# Nanobody mutations against the toxin RelE

Target, RelE from Alphaproteobacteria: MDEPSELHSVCELKSFRNAAFASGLDEQDISLIVDILSKNPQAGDVMQGTGGCRKLRFAKKGTGKSGGYRTITFYGGSDLPVFLLTVFGKSEKANLTKAERNKLAGLTKIITDSYRGRVVKVGTGT
Starting nanobody: QVQLVESGGGLVQAGASLRLSCAASGSIDDDNIVVVGWYRQAPGKQRELVAAIRIFLGSTNYADSVKGRFTISRDRAKNMVYLQMNSLKPEDTAVYYCNFKWNENNRAKNSWGQGTQVTVSS

## The site and the starting design

RelE is the toxin half of a toxin-antitoxin pair. Residues are numbered sequentially along each chain shown, so nanobody positions do not follow an antibody scheme. Each variant was built on the incumbent, the best design so far, and compared with it. Both the structures and the effects described here were computed at the modelled interface; nothing was measured.

The starting design met the target with all three CDRs. In CDR1, D31 made a backbone H-bond to target N18, N32 H-bonded to target K14, and V34 packed against N18, A19 and A22 on a target helix. In CDR2, R54 formed a salt bridge with target E92, and F56 filled a largely apolar pocket of S15, L85, T86, L104 and L107. Beside it, L57 lay against target K103 and L104 and gave K103 a backbone H-bond, while S59 H-bonded to target E100. In CDR3, N103 H-bonded to N18, both side chain and backbone, and N106 packed on target F21.

## L57Y, S59T and N103R

This variant changed two CDR2 residues and one in CDR3. The predicted effect was strongly negative, and the incumbent stayed. The model could not place the altered nanobody reliably, so the fate of L57's packing, S59's H-bond to target E100 and N103's H-bonds to target N18 cannot be read. Tyrosine's larger, partly polar ring may have suited L57's place poorly, but the three mutations were not separated.

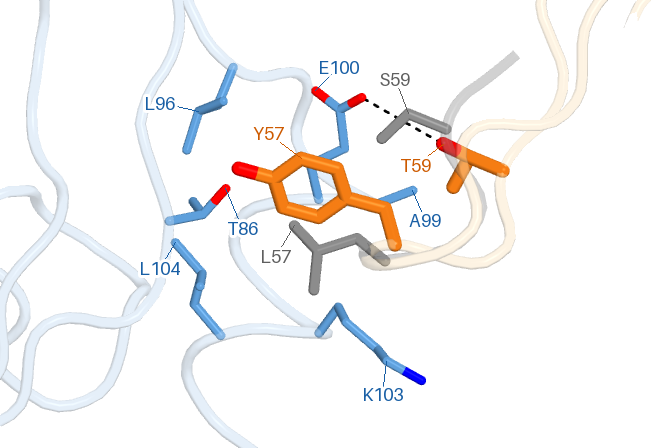
Binder mutations L57Y and S59T near target T86, E100, K103 and L104, with old side chains gray, new ones orange and target residues blue. Dashes in these pictures mark polar contacts in a single prediction; only those that persist from model to model count as bonds in the text.

## K101I, N106G and A108V

All three mutations fell in CDR3. Their combined predicted effect was strongly negative, so none was kept. K101 had no steady target contact, and I101 only grazed target A22. G106 lost most of N106's packing on target F21, while V108 gained packing there. Elsewhere, V34 lost target A19 and N103 lost its H-bond to the backbone of N18. Valine's extra bulk at 108 may have disturbed these neighbors.

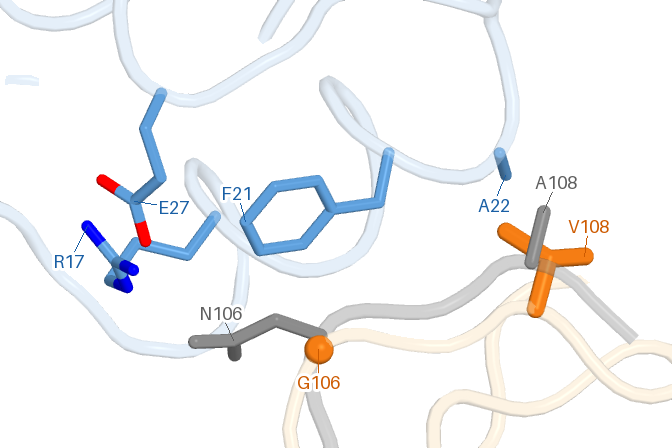
Binder mutations N106G and A108V beside target R17, F21, A22 and E27.

## V34I, R54K and L57M

Here one CDR1 and two CDR2 side chains gave way to fairly similar ones. Even so, the predicted effect was strongly negative, and the incumbent was unchanged. K54 kept the salt bridge with target E92. I34 lost target A19, however, and M57 lost both its backbone H-bond to and its packing on K103, though it still met L104 and gained E100. F56 also came away from L104. Poorer apolar packing is a plausible cause, with no single mutation isolated.

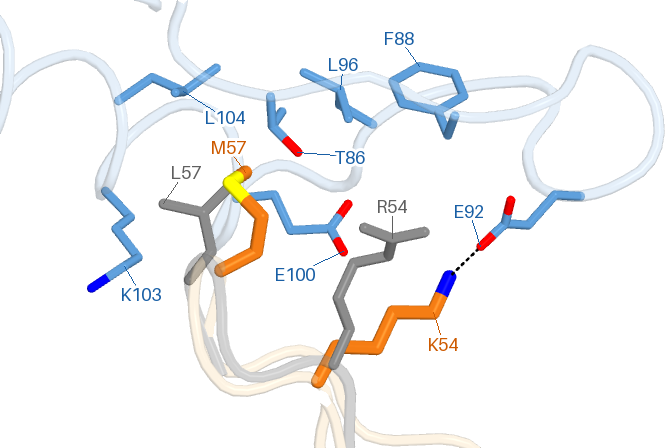
Binder mutations R54K and L57M among target F88, E92, E100, K103 and L104.

## D29N and V35T

Both mutations were in CDR1. The predicted effect was positive, and this variant became the new incumbent, carrying N29 and T35 forward. The direct contacts do not explain why: D29 had only grazed target K14, N29 had no steady contact, and position 35 touched nothing before or after. In CDR3, N103 gained packing on target F21 and A108 on A22, while N103 lost its H-bond to the backbone of N18. The benefit may have been indirect, through the nanobody's own loops.

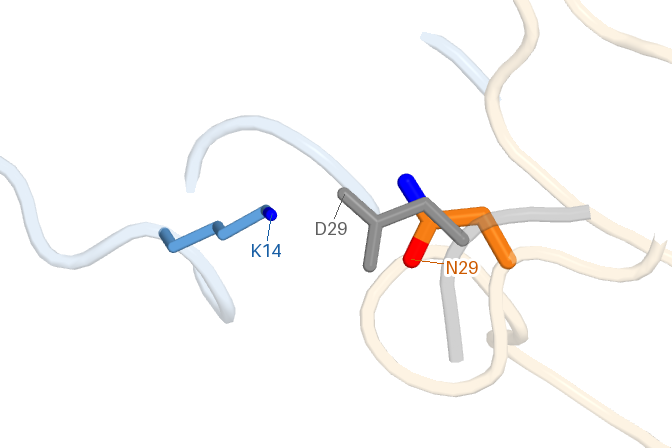
Binder mutation D29N near target K14.

## R54S, F56W and L57Q

This variant replaced three neighbors in CDR2. A strongly negative predicted effect followed, and the incumbent held. In its model, R54 had paired with target E92, H-bonded to T86 and the backbone of V87, and packed on F88; F56 and L57 supplied apolar packing next to it. The variant had no dependable pose to compare. Serine is short and uncharged, so it could not have replaced arginine's salt bridge, but W56 and Q57 may have contributed too.

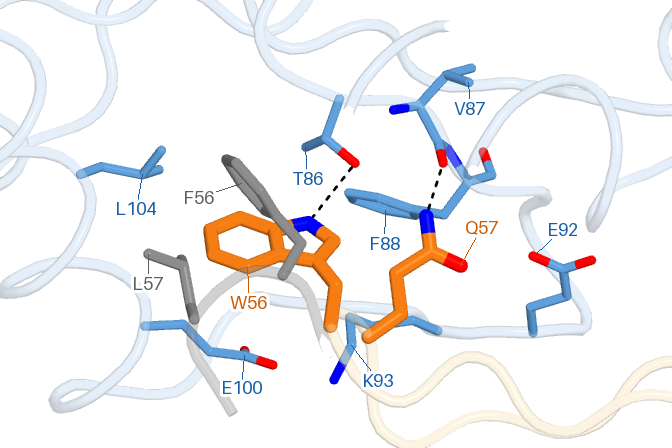
Binder mutations F56W and L57Q around target T86, F88, E100 and L104.

## D30S and N106G

One mutation was in CDR1, the other in CDR3. The predicted effect was neutral, and the incumbent was retained. Position 30 had no steady target contact with either residue. G106 left only a slight touch on target F21, where N106 had packed. That packing may have been worth little, although a small benefit from S30 could have hidden a loss.

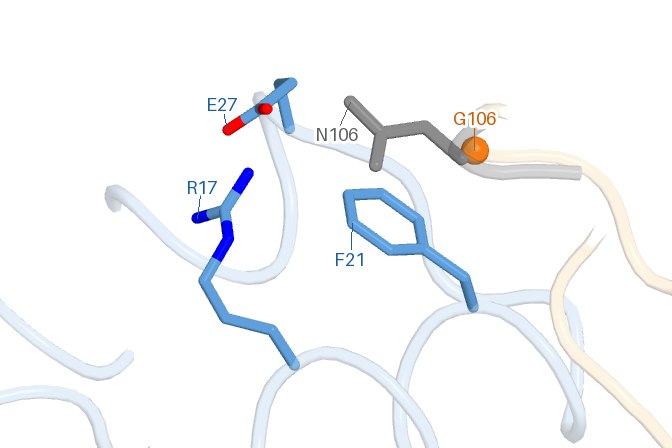
Binder mutation N106G near target R17, F21 and E27.

## D30S, I55V and N106K

D30S returned, now with a CDR2 mutation and a different residue at 106. The predicted effect was positive, and S30, V55 and K106 all passed into the new incumbent. Positions 30 and 55 made no steady target contact before or after. K106 kept the packing on target F21 and added a salt bridge with E27, despite lying near the like-charged R17. The new pairing of opposite charges is the likeliest contributor, though the other two mutations were not ruled out.

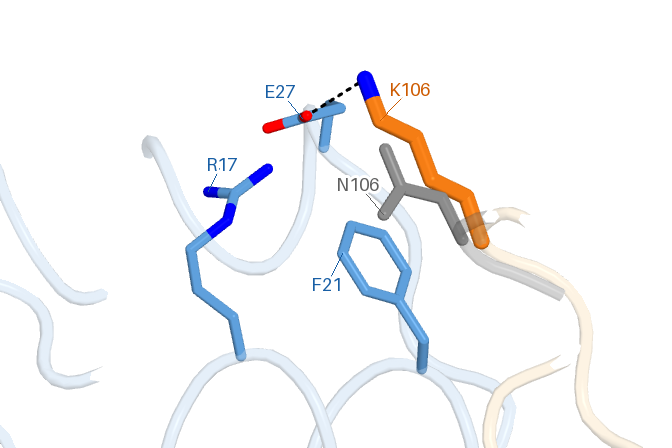
Binder mutation N106K beside target R17, F21 and E27.

## R54Y and N103D

This pair spanned CDR2 and CDR3. Its predicted effect was strongly negative, leaving the incumbent in place. Y54 H-bonded to the backbone of target E92 but lost the salt bridge, the H-bonds to T86 and V87, and the packing on F88. D103 still packed on target N18 and F21 but no longer H-bonded to N18. In CDR2, F56 lost L104, and L57 exchanged K103 for E100. Uncharged tyrosine could not replace arginine's ionic pairing, which probably mattered.

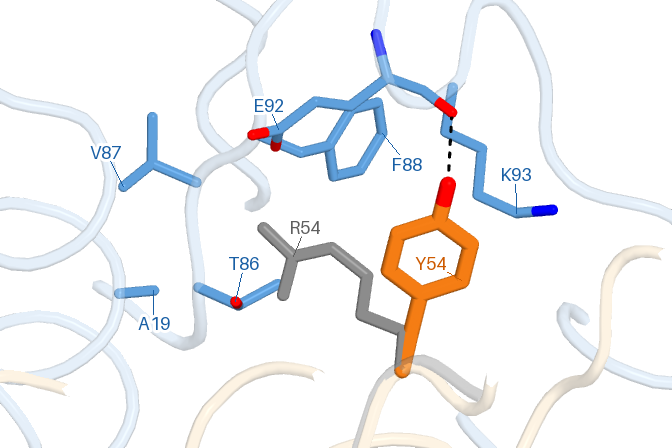
Binder mutation R54Y near target T86, V87, F88 and E92.

## R54Y, S59G and K106G

R54Y was tried again, this time with glycines at 59 and 106. The predicted effect was again strongly negative, and nothing was adopted. Y54 H-bonded to the backbone of target E92 and packed on E92 and K93, without R54's other contacts. G59 lost the H-bond to target E100, and G106 lost the salt bridge with E27 and most of the packing on F21. Removing side chains that paired with acidic residues likely hurt, but the shares are unknown.

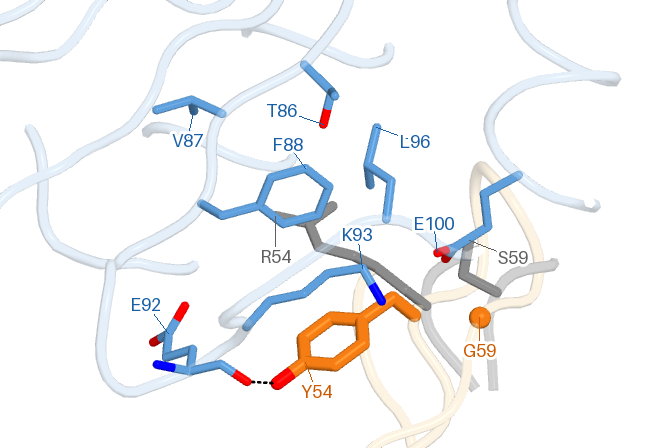
Binder mutations R54Y and S59G near target F88, E92, K93 and E100.

## N103R and R107N

Two CDR3 residues changed here. The predicted effect was neutral, so the incumbent was not replaced. R103 kept the H-bond to target N18 and the packing on N18 and F21, though it came near the like-charged R17. Position 107 only grazed target F21 with either residue. The preserved contacts may be why so little changed.

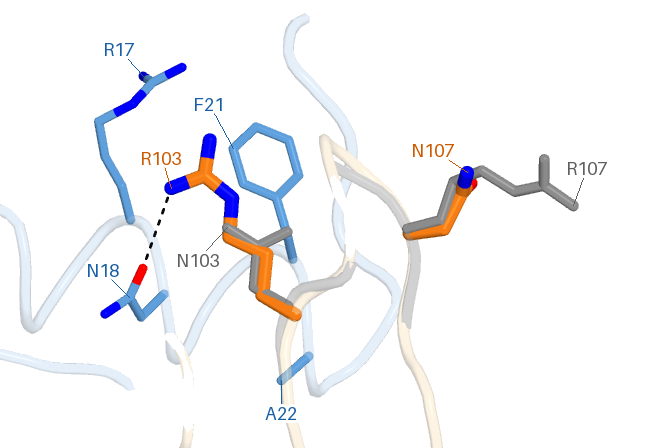
Binder mutations N103R and R107N near target R17, N18, F21 and A22.

## V34T, N103D and K106R

This variant joined a CDR1 mutation to two in CDR3. The predicted effect was strongly negative, and the incumbent survived. R106 kept the salt bridge with target E27 and the packing on F21. T34, by contrast, lost A19, and D103 lost its H-bond to N18 while still packing there. Threonine's greater polarity may have suited the alanine-lined helix less well than valine, but D103 could equally have been responsible.

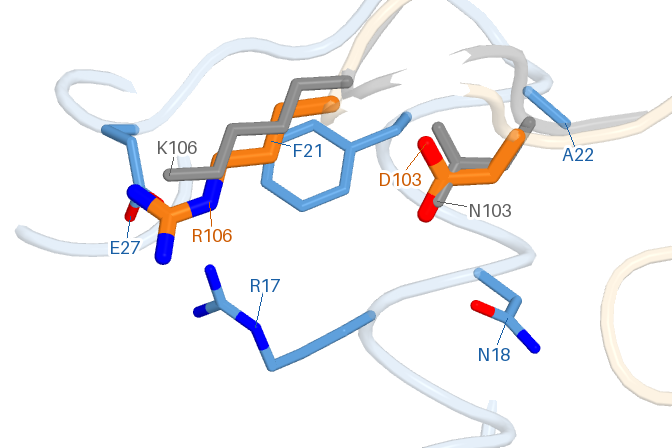
Binder mutations N103D and K106R around target R17, N18, F21 and E27.

## R54L, L57V and S59R

All three mutations lay in CDR2, and one moved the positive charge from 54 to 59. The predicted effect was strongly negative; the incumbent remained. R59 formed salt bridges with target E92 and E100 and H-bonded to the backbones of K93 and N95, and N61 gained an H-bond to E92. Yet L54 kept only packing, on F88 and E92, and V57 left K103 and L104 for F88 and E100. The new polar contacts apparently did not repay the losses, perhaps partly because valine is smaller than leucine.

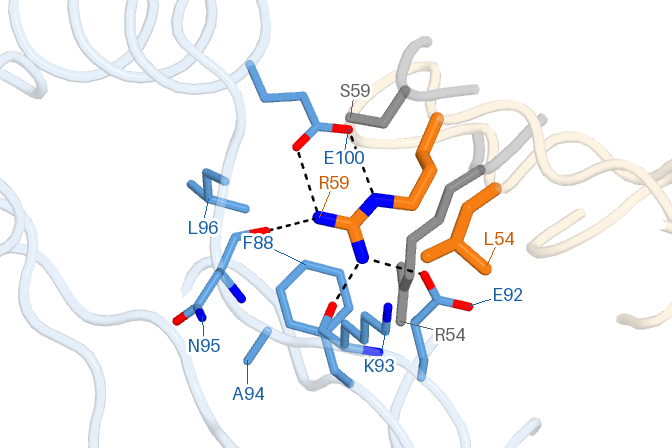
Binder mutations R54L and S59R near target F88, E92, K93, N95 and E100.

## R54Y, S59G and A108V

Two CDR2 mutations were combined with one in CDR3. The predicted effect was strongly negative, and the incumbent was kept. In it, A108 shared a backbone-to-backbone H-bond with target F21 and packed on A22, but the variant's pose was too uncertain to show what became of this. Losing arginine's charge at 54 is one plausible cause among three.

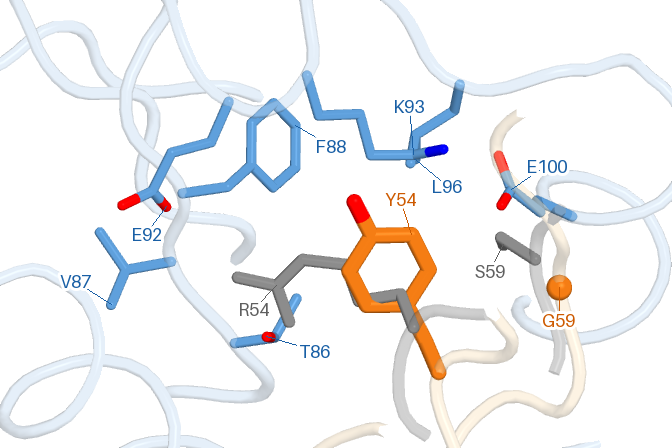
Binder mutations R54Y and S59G beside target T86, F88, E92 and E100.

## N32S, R54L and K106L

One residue changed in each CDR. The predicted effect was negative, though less severely than for many variants, and the incumbent stood. S32 barely reached target N18, on which N32 had packed. L54 kept F88 and E92 but lost the polar contacts, and L106 kept F21 but not the salt bridge with E27. K101 gained a salt bridge with E92, which may have softened the loss of two charged side chains.

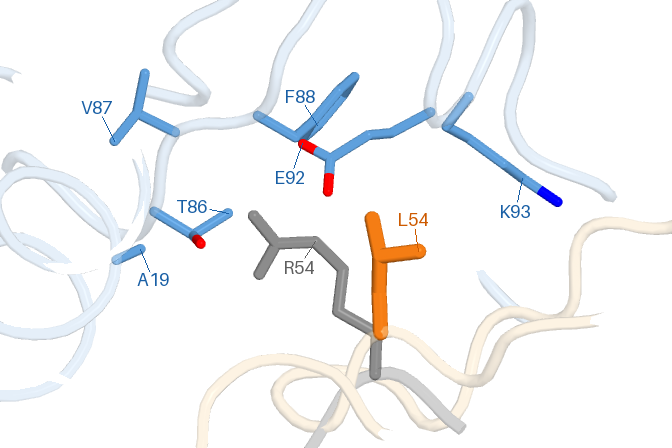
Binder mutation R54L near target T86, V87, F88 and E92.

## D31V and K106W

This variant replaced charged residues in CDR1 and CDR3. The predicted effect was strongly negative, so neither was adopted. D31 had formed a salt bridge with target K14 and a backbone H-bond to N18, and K106 had paired with E27. No trustworthy pose emerged for the variant. Neither valine nor tryptophan can form a salt bridge, which may account for part of the result.

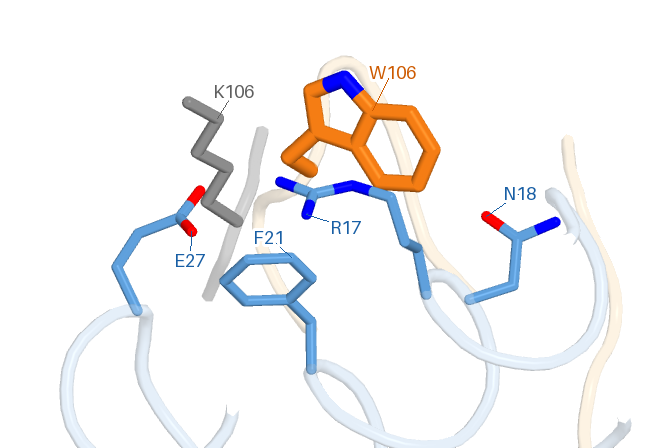
Binder mutation K106W near target R17, N18, F21 and E27.

## V34I and K106N

V34I reappeared, with position 106 returned to asparagine. The predicted effect was strongly negative, and the incumbent was unaltered. I34 kept all of V34's packing on target N18, A19 and A22, and K101 gained A22. N106 kept F21 but lost the salt bridge with E27. That lost charge pairing probably contributed, but the contacts do not fully explain so large a drop.

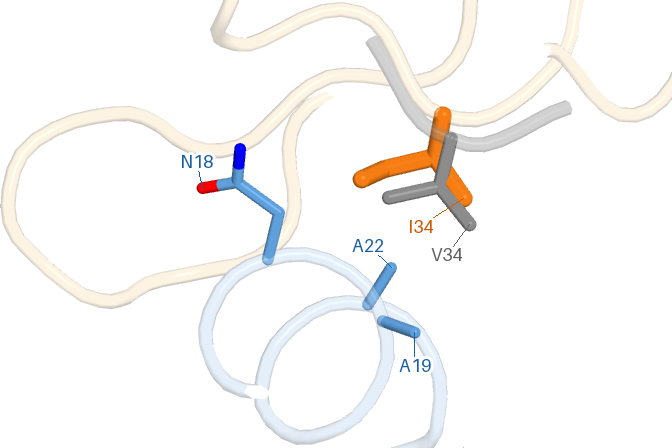
Binder mutation V34I against target N18, A19 and A22.

## R54Y, K106G and A108V

Three mutations seen before in other company were combined across CDR2 and CDR3. The predicted effect was strongly negative, and the incumbent carried on. The model again gave no reliable placement, so individual contacts cannot be followed. Both R54 and K106 had paired with acidic target residues, E92 and E27, and losing both charges may have been costly.

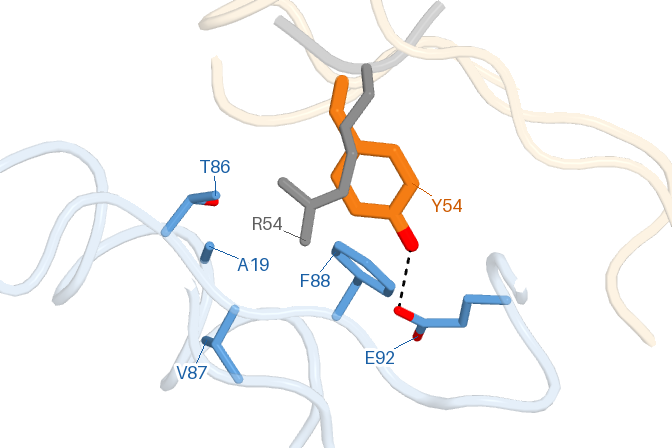
Binder mutation R54Y near target A19, T86, V87, F88 and E92.

## D31L, T60N and K106Y

The last variant altered one residue in each CDR. The predicted effect was strongly negative, and the incumbent was retained. The nanobody shifted on the target: R54 swapped its H-bonds to T86 and V87 for a salt bridge with E100, and F56 lost L85. L31 had no steady contact, N60 merely grazed T97 in place of E100, and Y106 kept F21 but not E27. Leucine could not pair with K14 as D31 had, a possible factor in the shift.

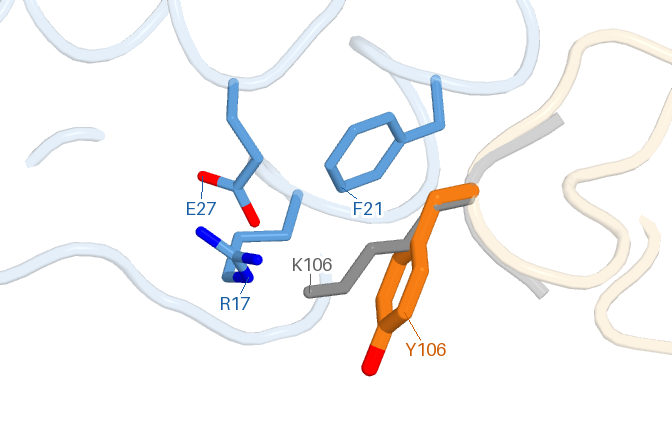
Binder mutation K106Y beside target R17, F21 and E27.

## The final design

The best design overall was the one reached with D30S, I55V and N106K, which also carried D29N and V35T. Relative to the start, its predicted effect was strongly positive, and its modelled interface was confident.

Final nanobody: QVQLVESGGGLVQAGASLRLSCAASGSINSDNIVTVGWYRQAPGKQRELVAAIRVFLGSTNYADSVKGRFTISRDRAKNMVYLQMNSLKPEDTAVYYCNFKWNENKRAKNSWGQGTQVTVSS

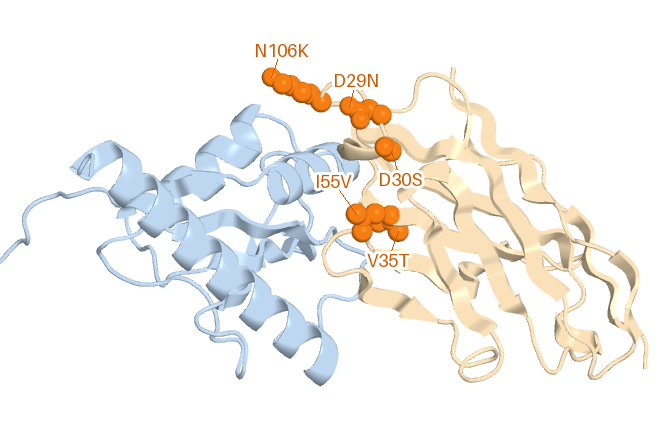
The whole final complex, with the target pale blue, the binder pale orange, and the side chains that differ from the start as orange spheres.

## What this target wants from a binder

The predictions favor a binder that places charge opposite charge around an apolar center. R54 is the clearest case: serine, tyrosine and leucine there all came with negative effects. Lysine did too, although it kept the salt bridge with target E92, so charge alone may not suffice. An acidic residue at 31, facing target K14, and a basic one at 106, facing E27, also look favorable. At 106, arginine kept the contact, but only in a variant with other doubtful mutations.

The apolar center relies on F56 and L57 against the target's L104 region, and on V34 against A19 and A22. Every replacement tried at these positions accompanied a strongly negative effect, including the close relatives isoleucine at 34 and methionine at 57. A small residue seems best at 108, since every variant with valine there fared badly. At 59, serine's modest H-bond to target E100 came out ahead of threonine, glycine and arginine. Position 103 was more tolerant: arginine was neutral in one pair, whereas aspartate appeared only in variants that lost ground.

Positions without steady target contact still deserve attention, since D29N and V35T together brought a predicted gain. What the predictions advise against is giving up the charges at 31, 54 or 106, or reshaping the apolar center. Because almost every variant combined mutations, these are leanings for each position, not separate proofs.